# Design review: a minibinder against a bacterial NadR/Ttd14 AAA domain

The site on this bacterial NadR/Ttd14 AAA domain-containing protein posed a problem of mixed chemistry. Leucines and aromatic rings lay among charged side chains and loop backbone, so a binder had to cover greasy surface without leaving polar groups buried and unpaired.

Target sequence: MIIVNLFGAPGSGKSTGAAYIFSQLKMLGVDAELVTEFAKDKVWENNTEVLNNQTYVFGKQHFRISRCADKVDVIVTDSPLLLSAIYNHSELLGEEFNDLVAKIFKSYNSVNYFISRSKPYNPNGRLQTENESDGIADEIKTLLGRYDVKYTEVSGNTVGYDKIVEDVYRICR

Starting binder, 68 residues: SRGPPRIDENMTPEEKERLKSLLSRMGLELSNMAKTPEEKAEARRLMRTLEPLVASLGPHFAAVVAAI

Predicted starting complex, target first:
């Protein structure tokens, strides 16, 4: 089993890309599953207070991956487990939580992509402004460097998504 | 294609003690959020997803989950 991790700031096209890559792999006969962002569900439910508890957010995201990890050949996600290390501001947990998150993230066989924004930023259904989104992109790249996570950068469009589909299909065949 | 590897393999006793402390703090953070029996049951279930990864800490982990 391999996890296809799409990193990228809000508005980069990572959620559209994840759905596209998942659907294309399924049409190619790959036994794939899509794992979407848990936090986005809470925005739509108007219940965002739980998003301040990183043990809960990480636990939910990890559960959504772990429940299908032994049942499919590919998991496509727009919310890689490592992102919990960016959102952790808990003095109670501290940096040791981020190191645990990184260890668990690295325990899975994965391929990593950074999705570059190719369209004007649209804040609908998102918590962040354009400036906050650009800052999050820089934080993600810093985090990837800090934990020595290798990644390929692609455009947030069908050209970039088709490259990912080709790479993953080649790995599975 | 093997199940998730344990993250506690080859840890020193000092590293294991730090991991125990972190797991207790994670349990406390969930306990501070989860007020209803249903919320507590979900919080325990989420913590249990970590059990295979930290299998050498089984008794401590069970106590952390029970304290939520």
């Amino acid at each position: 089993m391999i996890i296809v991790n799409l990193f990228g700031a809000p508005g980069s096209g990572k959620s559209t890309g994840a759905a596209y890559i998942f659907s294309q792999l399924k049409m190619l006969g790959v036994d794939a599953e899509l794992v979407t962002e848990f936090a986005k569900d809470k925005v739509w439910e108007n219940n965002t207070e739980v998003l301040n508890n990183q043990t809960y957010v990480f636990g939910k995201q990890h559960f959504r991956i772990s429940r299908c990890a032994d049942k499919v050949d590919v998991i496509v996600t727009d919310s890689p487990l490592l992102l919990s290390a960016i959102y952790n501001h808990s003095e109670l947990l501290g940096e040791e939580f981020n190191d645990l998150v990184a260890k668990i993230f690295k325990s899975y066989n994965s391929v990593n992509y950074f999705i570059s924004r190719s369209k004007p930023y649209n804040p609908n259904g998102r918590l962040q402004t354009e400036n906050e989104s650009d800052g999050i992109a820089d934080e993600i790249k810093t985090l990837l460097g800090r934990y020595d996570v290798k990644y390929t950068e692609v455009s947030g469009n069908t050209v970039g998504y088709d490259k990912i589909v080709e790479d993953v299909y080649r790995i599975c065949r | 294609s093997r199940g998730p590897p344990r993250i506690d393999e080859n840890m020193t006793p000092e590293e294991k003690e730090r991991l125990k402390s972190l797991l207790s703090r994670m349990g406390l953070e969930l306990s501070n959020m989860a007020k209803t029996p249903e919320e507590k049951a979900e919080a325990r279930r989420l913590m249990r997803t970590l059990e295979p990864l930290v299998a050498s800490l089984g008794p401590h982990f069970a106590a952390v989950v029970a304290a939520i």

The binder met the target with two helices and an N-terminal loop. All structures and binding outcomes here came from computation, not from experiment.

## Variant 1: L28D and E29H

L28D and E29H were tried in the first helix, and predicted binding held steady. Asp28 gave up the leucine's contact with target Leu92. His29 kept hydrogen bonds to target Asn53 and Thr55, lost the one to Ser90 and reached Leu92, perhaps making up for Asp28. Neither mutation was kept.

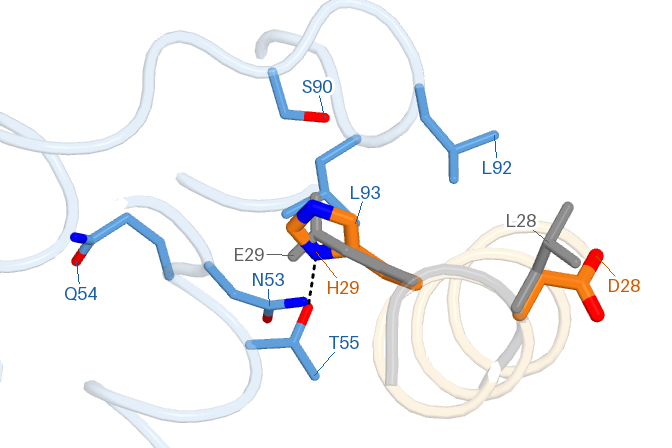
L28D and E29H near target Asn53, Thr55 and Leu92, with old side chains in gray, new ones in orange and target residues in blue. Here and below, any dashes link polar atoms that lie close in one sampled model; the description keeps to bonds found in a majority of the models.

## Variant 2: L46I and L50P

L46I and L50P, placed in the second helix, appeared unfavorable to modelled binding. Leu46 had rested against target Tyr56, Gly59, Lys60 and Phe63, whereas neither new residue held a contact. The binder shifted, and its Glu29 lost the hydrogen bonds to target Thr55. Proline may have distorted the helix, although its effect was not isolated. The starting design stayed.

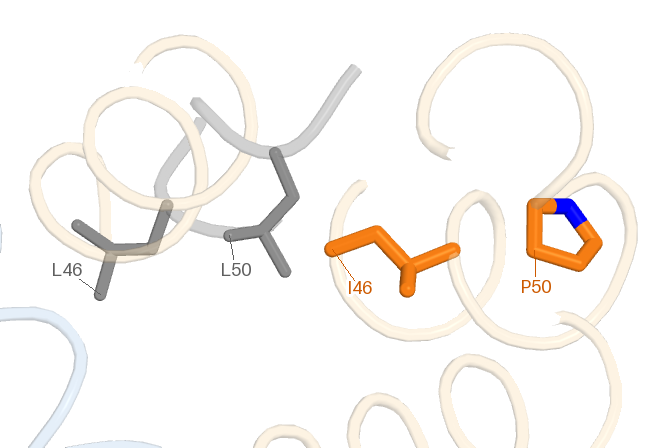
L46I and L50P, with the old binder laid onto the new pose.

## Variant 3: E29Q, T49H and L53Y

The model indicated that E29Q, T49H and L53Y together strengthened the interface. Gln29 kept the hydrogen bonds to target Asn53 and Thr55, though not Ser90. His49 stayed against target Phe63 without threonine's bond to His62, while Tyr53 touched target His62 as well as Ile104. Removing a partly buried charge at binder position 29 may have helped, as may the larger ring at 53. This became the best design so far.

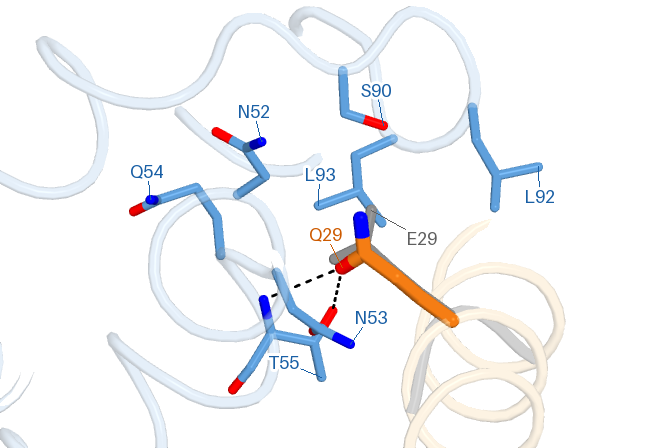
E29Q among target Asn53, Thr55, Ser90 and Leu93.

## Variant 4: R18G, L30D and M33F

With R18G, L30D and M33F in place, the binder was predicted to fall far short of the best design so far. Arg18 had touched target Glu96, while Leu30 and Met33 had covered target Tyr56 and its neighbors. The model could not place the variant reliably, leaving its contacts unknown. A buried charge, a bulky ring or a helix loosened by glycine could each have contributed. All were discarded.

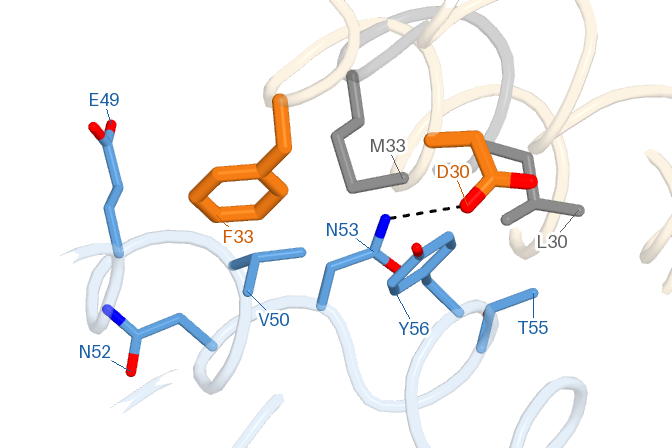
L30D and M33F near target Val50, Asn53, Thr55 and Tyr56.

## Variant 5: L22F and R25M

When L22F and R25M were tried, computed binding dropped sharply. Phe22 retained the leucine's contacts with target Glu96, Phe97 and Leu100 and added Leu93. Met25, however, only grazed the target loop, losing arginine's hydrogen bonds to the Leu92 and Leu93 backbone and its salt bridge with Glu96. That loss seemed a likely cause, though crowding by Phe22 remained possible. The pair was dropped.

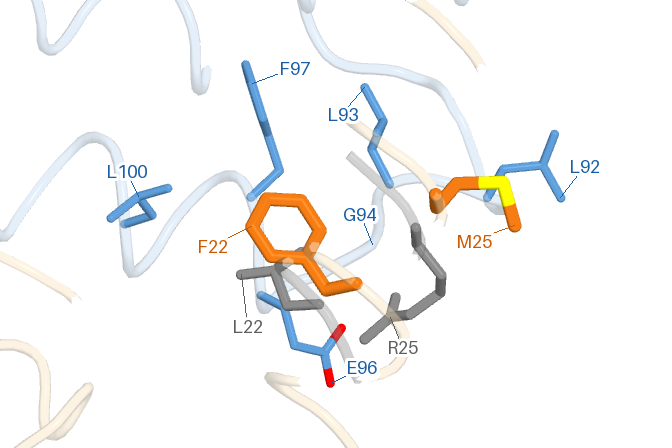
L22F and R25M beside target Leu92, Leu93, Glu96 and Phe97.

## Variant 6: R25H, L46Y and L50K

R25H, L46Y and L50K seemed highly unfavorable to predicted binding and were not kept. No dependable complex emerged. Histidine is shorter than arginine and mostly neutral, so it probably could not bridge the target's loop backbone and Glu96. Tyr46 also added bulk where leucine had met target Gly59, and Lys50 put a charge near target Phe58 and Ile104.

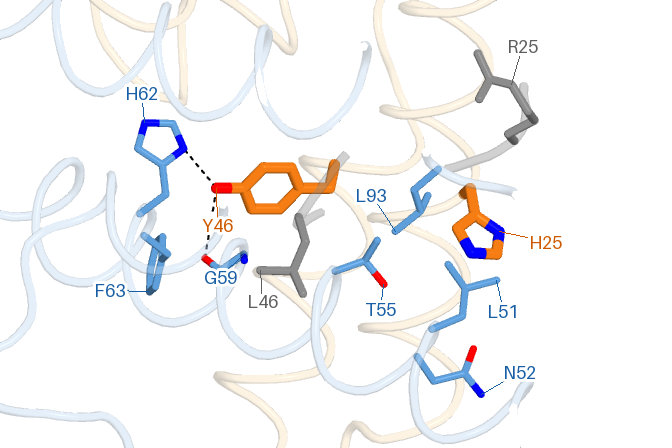
R25H and L46Y with target Thr55, Gly59, Phe63 and Leu93.

## Variant 7: I7A and R18A

According to the model, I7A and R18A left the interface about as strong as before. Ala7 lost isoleucine's contacts with target Leu100 and Ile104 but still touched Lys103, to which its backbone now made a hydrogen bond. Ala18 scarcely reached target Glu96. Neither larger side chain looked essential, but the alanines were not adopted.

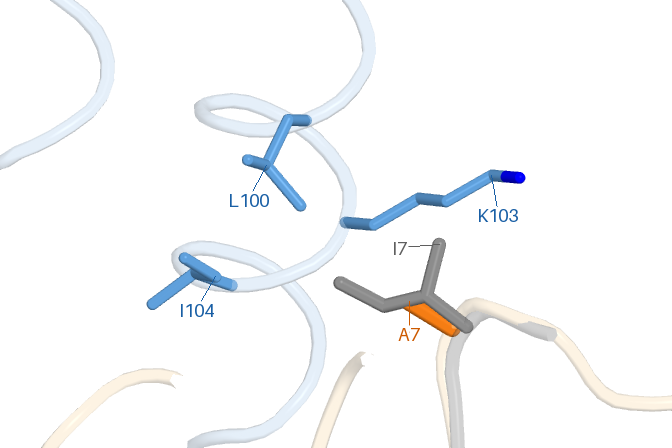
I7A beside target Leu100, Lys103 and Ile104.

## Variant 8: L22F and R25F

Carrying L22F and R25F, the binder did far worse in the predictions than the best design so far. Its placement was too uncertain for contacts to be read. A phenyl ring offers neither the charge nor the hydrogen bond donors of Arg25, which could explain the result. Phe22 was again a possible contributor, and both were set aside.

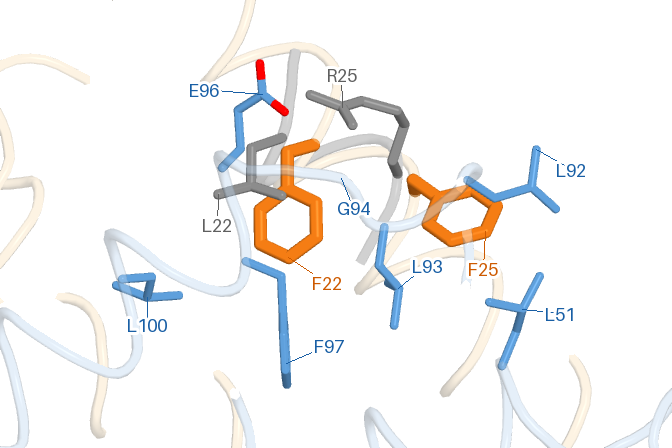
L22F and R25F near target Leu92, Leu93, Glu96 and Leu100.

## Variant 9: M26L and M47H

M26L and M47H were tried, and modelled binding fell steeply. Met26 had spanned target Thr55, Leu93, Phe97 and Leu100, but leucine reached only Thr55 and Phe97. His47 made no lasting contact where methionine had brushed target Thr55, and binder Ile7 lost target Leu100 and Lys103. The patch may need methionine's flexible reach, or His47 may have disturbed the binder's own packing. Neither was retained.

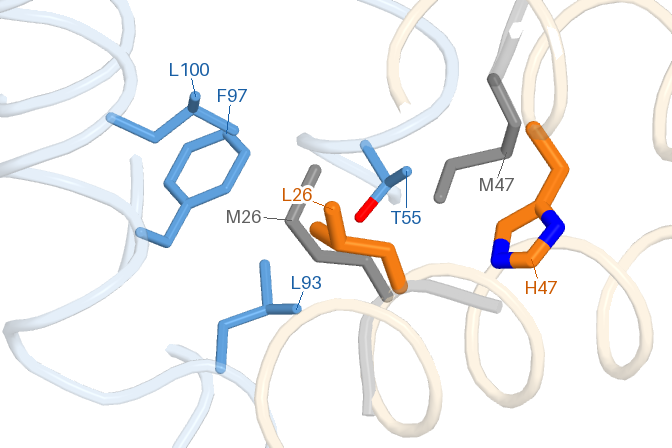
M26L and M47H with target Thr55, Leu93, Phe97 and Leu100.

## Variant 10: R18S, L30Y and L46Y

R18S, L30Y and L46Y appeared to reduce predicted binding and were left behind. Each added an interaction: Ser18 hydrogen bonded to target Glu96, Tyr30 bonded to the backbone of target Thr55, and Tyr46 reached target Phe63. Binder Glu42, however, lost its packing against target Tyr56 and its salt bridge with Lys60. The tyrosines may have displaced something more valuable than they supplied.

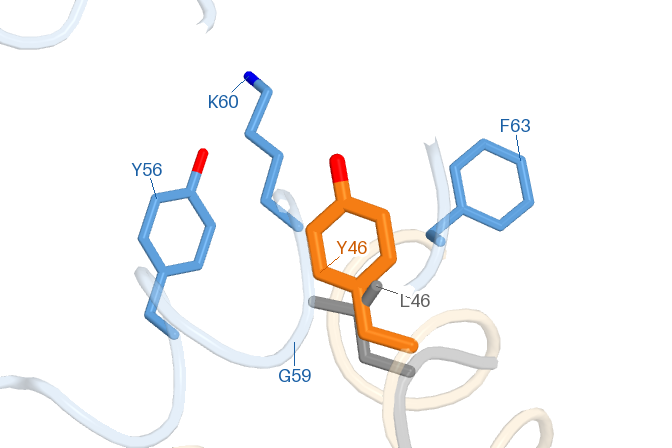
L46Y against target Tyr56, Gly59, Lys60 and Phe63.

## Variant 11: E42D and L46N

The model found that E42D and L46N made the interface stronger. Although shorter, Asp42 preserved the hydrogen bond to target Tyr56 and the salt bridge with Lys60. Asn46 stayed against target Gly59 and Lys60 and added hydrogen bonds to the backbone of Tyr56 and Lys60. Glycine leaves nearby backbone accessible, which plausibly suited a small amide. Both mutations were carried forward.

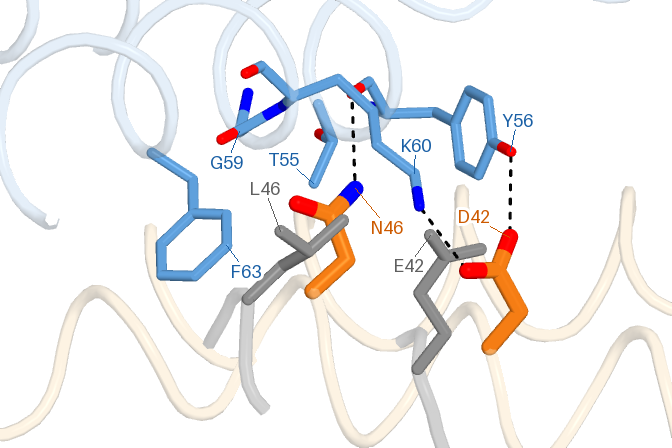
E42D and L46N beside target Tyr56, Gly59 and Lys60.

## Variant 12: R25Y, D42W and H49W

With R25Y, D42W and H49W, computed binding was far below that of the best design so far, and no trustworthy arrangement was found. Aromatic rings replaced the residues that had formed salt bridges with target Glu96 and Lys60, probably removing a polar anchor from each helix. Trp49 also added bulk where histidine had met target Phe63. The variant was discarded.

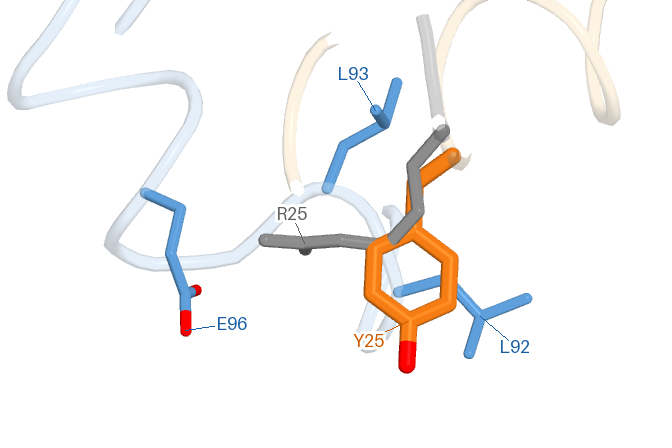
R25Y near target Leu92, Leu93 and Glu96.

## Variant 13: L22V and M26S

Trying L22V and M26S greatly lowered predicted binding. Both smaller residues lost target Phe97 and Leu100, and the binder moved. Val22 touched only target Leu93, Ser26 hydrogen bonded to target Asn53 and Thr55, and binder Arg25 lost its salt bridge. The new polar contacts apparently could not replace the hydrophobic packing, and the pair was not kept.

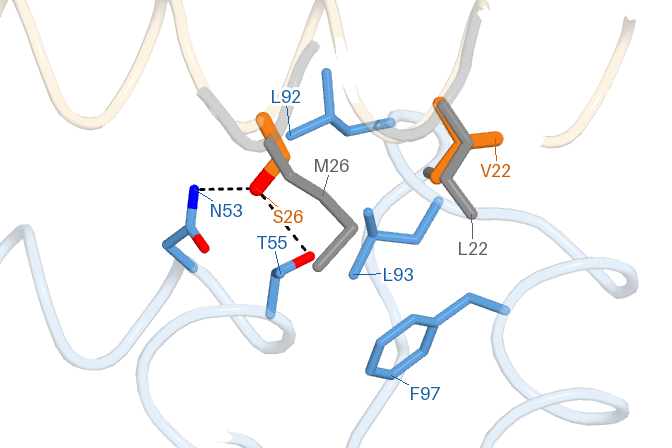
L22V and M26S near target Asn53, Thr55, Leu93 and Phe97, with the old binder laid onto the new pose.

## Variant 14: S21D and Y53L

S21D and Y53L, placed in the best design so far, appeared favorable to modelled binding. Tyr53 had by then formed hydrogen bonds to target His62 and Tyr108. The restored leucine gave these up, stayed against His62 and regained Ile104. Binder Met11 and Leu19 also picked up target Lys103 and Leu100, respectively.

Asp21 replaced a serine that had no stable contact and sat near the like charge of target Glu96, so its contacts did not explain the gain. Better nonpolar packing may have outweighed that repulsion. Both mutations were kept.

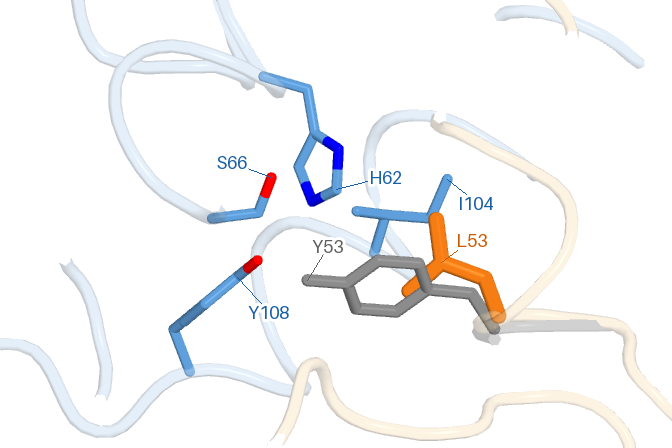
Y53L among target His62, Ser66, Ile104 and Tyr108.

## Variant 15: L28K and L30N

In the model, L28K and L30N left interface strength essentially unchanged. Lys28 still lay against target Leu92, presumably through its hydrocarbon stem. Asn30 kept target Thr55 and traded contact with Tyr56 for a hydrogen bond to Asn53, while binder Gln29 lost its backbone bond to that residue. Gains and losses seemed to cancel, and neither mutation was adopted.

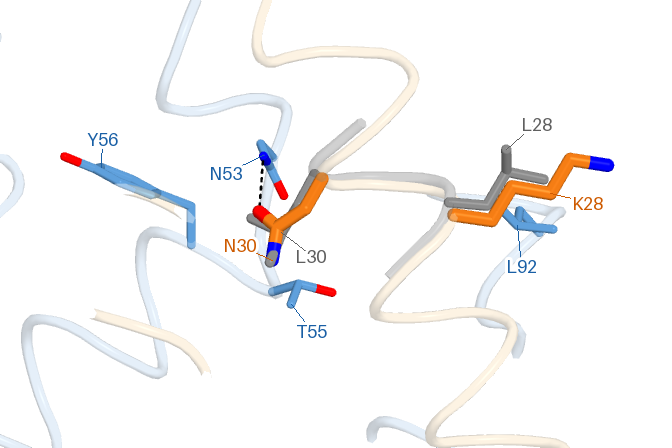
L28K and L30N with target Asn53, Thr55, Tyr56 and Leu92.

## Variant 16: K35Y, N46L and H49W

With K35Y, N46L and H49W in place, the binder was predicted to underperform the best design so far. Tyr35 found no steady partner, and Trp49 touched target Phe63 as histidine had. Leu46 covered target Tyr56, Gly59 and Lys60 but lacked asparagine's hydrogen bonds to the backbone. This supported a role for those bonds without isolating it. The mutations were dropped.

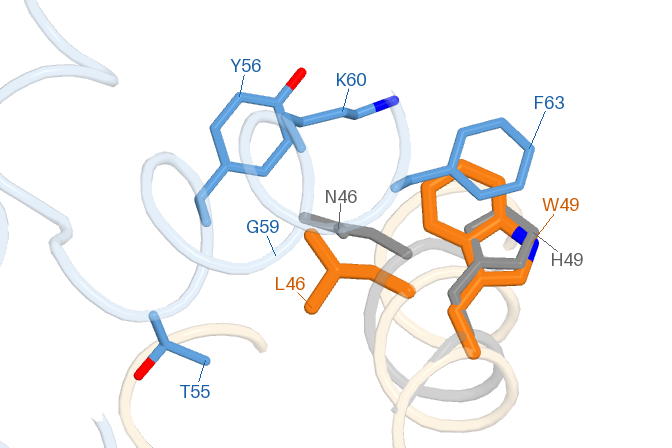
N46L and H49W beside target Tyr56, Gly59, Lys60 and Phe63.

## Variant 17: R2K, R25Q and L28P

R2K, R25Q and L28P were tried, and computed binding declined severely. Lys2 remained marginal to the interface, like the arginine before it. Gln25, although polar, reproduced neither the bonds to the backbone of target Leu92 and Leu93 nor the salt bridge with Glu96. Pro28 lost target Leu92 and may have bent the first helix. None was carried forward.

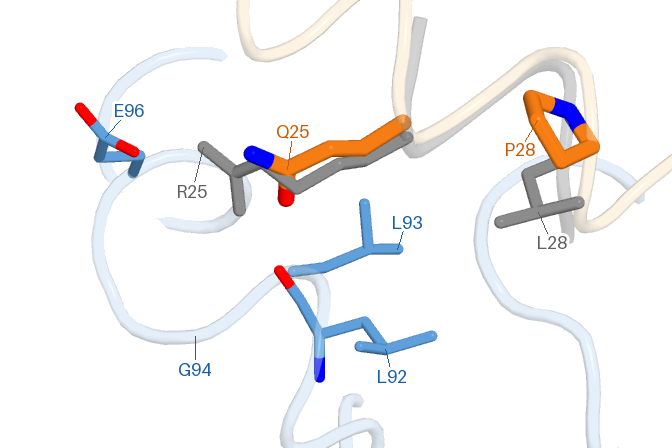
R25Q and L28P near target Leu92, Leu93, Gly94 and Glu96.

## The resulting design

The best design overall was variant 14, which differed from the start by S21D, E29Q, E42D, L46N and T49H, with position 53 back at leucine. Its predicted binding was far better than that of the starting binder, and its interface was modelled with confidence.

Final sequence: SRGPPRIDENMTPEEKERLKDLLSRMGLQLSNMAKTPEEKADARRNMRHLEPLVASLGPHFAAVVAAI

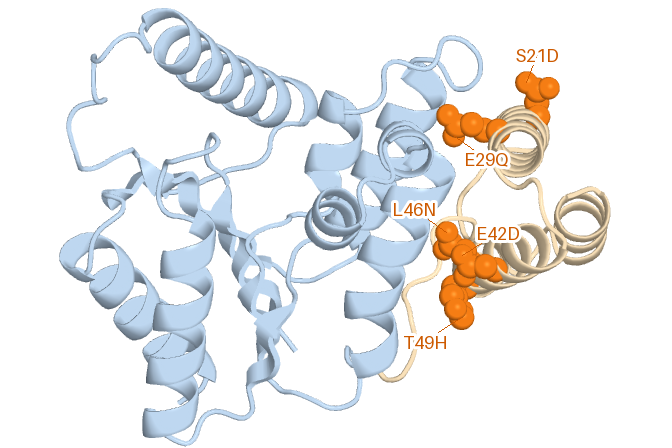
The final complex, with the target in pale blue, the binder in pale orange and side chains that differ from the start as orange spheres.

## What this target wants from a binder

On the binder's first helix, the predictions favored Leu22 and Met26, nonpolar side chains able to cover target Phe97 and Leu100. Beside them they favored Arg25, which paired with target Glu96 while bonding to the backbone of Leu92 and Leu93. Every variant that altered any of these three did far worse, although mutations always came in groups, so individual roles remained inferences. Binder position 29 suited a hydrogen bonding partner for target Thr55, with glutamine in the best design.

On the second helix, the predictions favored a short acid at 42 for target Tyr56 and Lys60, together with a small amide at 46 for the neighboring target backbone. His49 against target Phe63 and Leu53 against target His62 and Ile104 completed that face. Elsewhere, binder positions 7, 18, 28 and 30 accepted some smaller or more polar residues without a clear change.

The predictions argued against proline within either helix, aromatic residues at binder positions 25, 42 and 46, and shortening the nonpolar pair at 22 and 26. They favored keeping the hydrophobic patch covered and both salt bridges intact over adding contacts at their expense.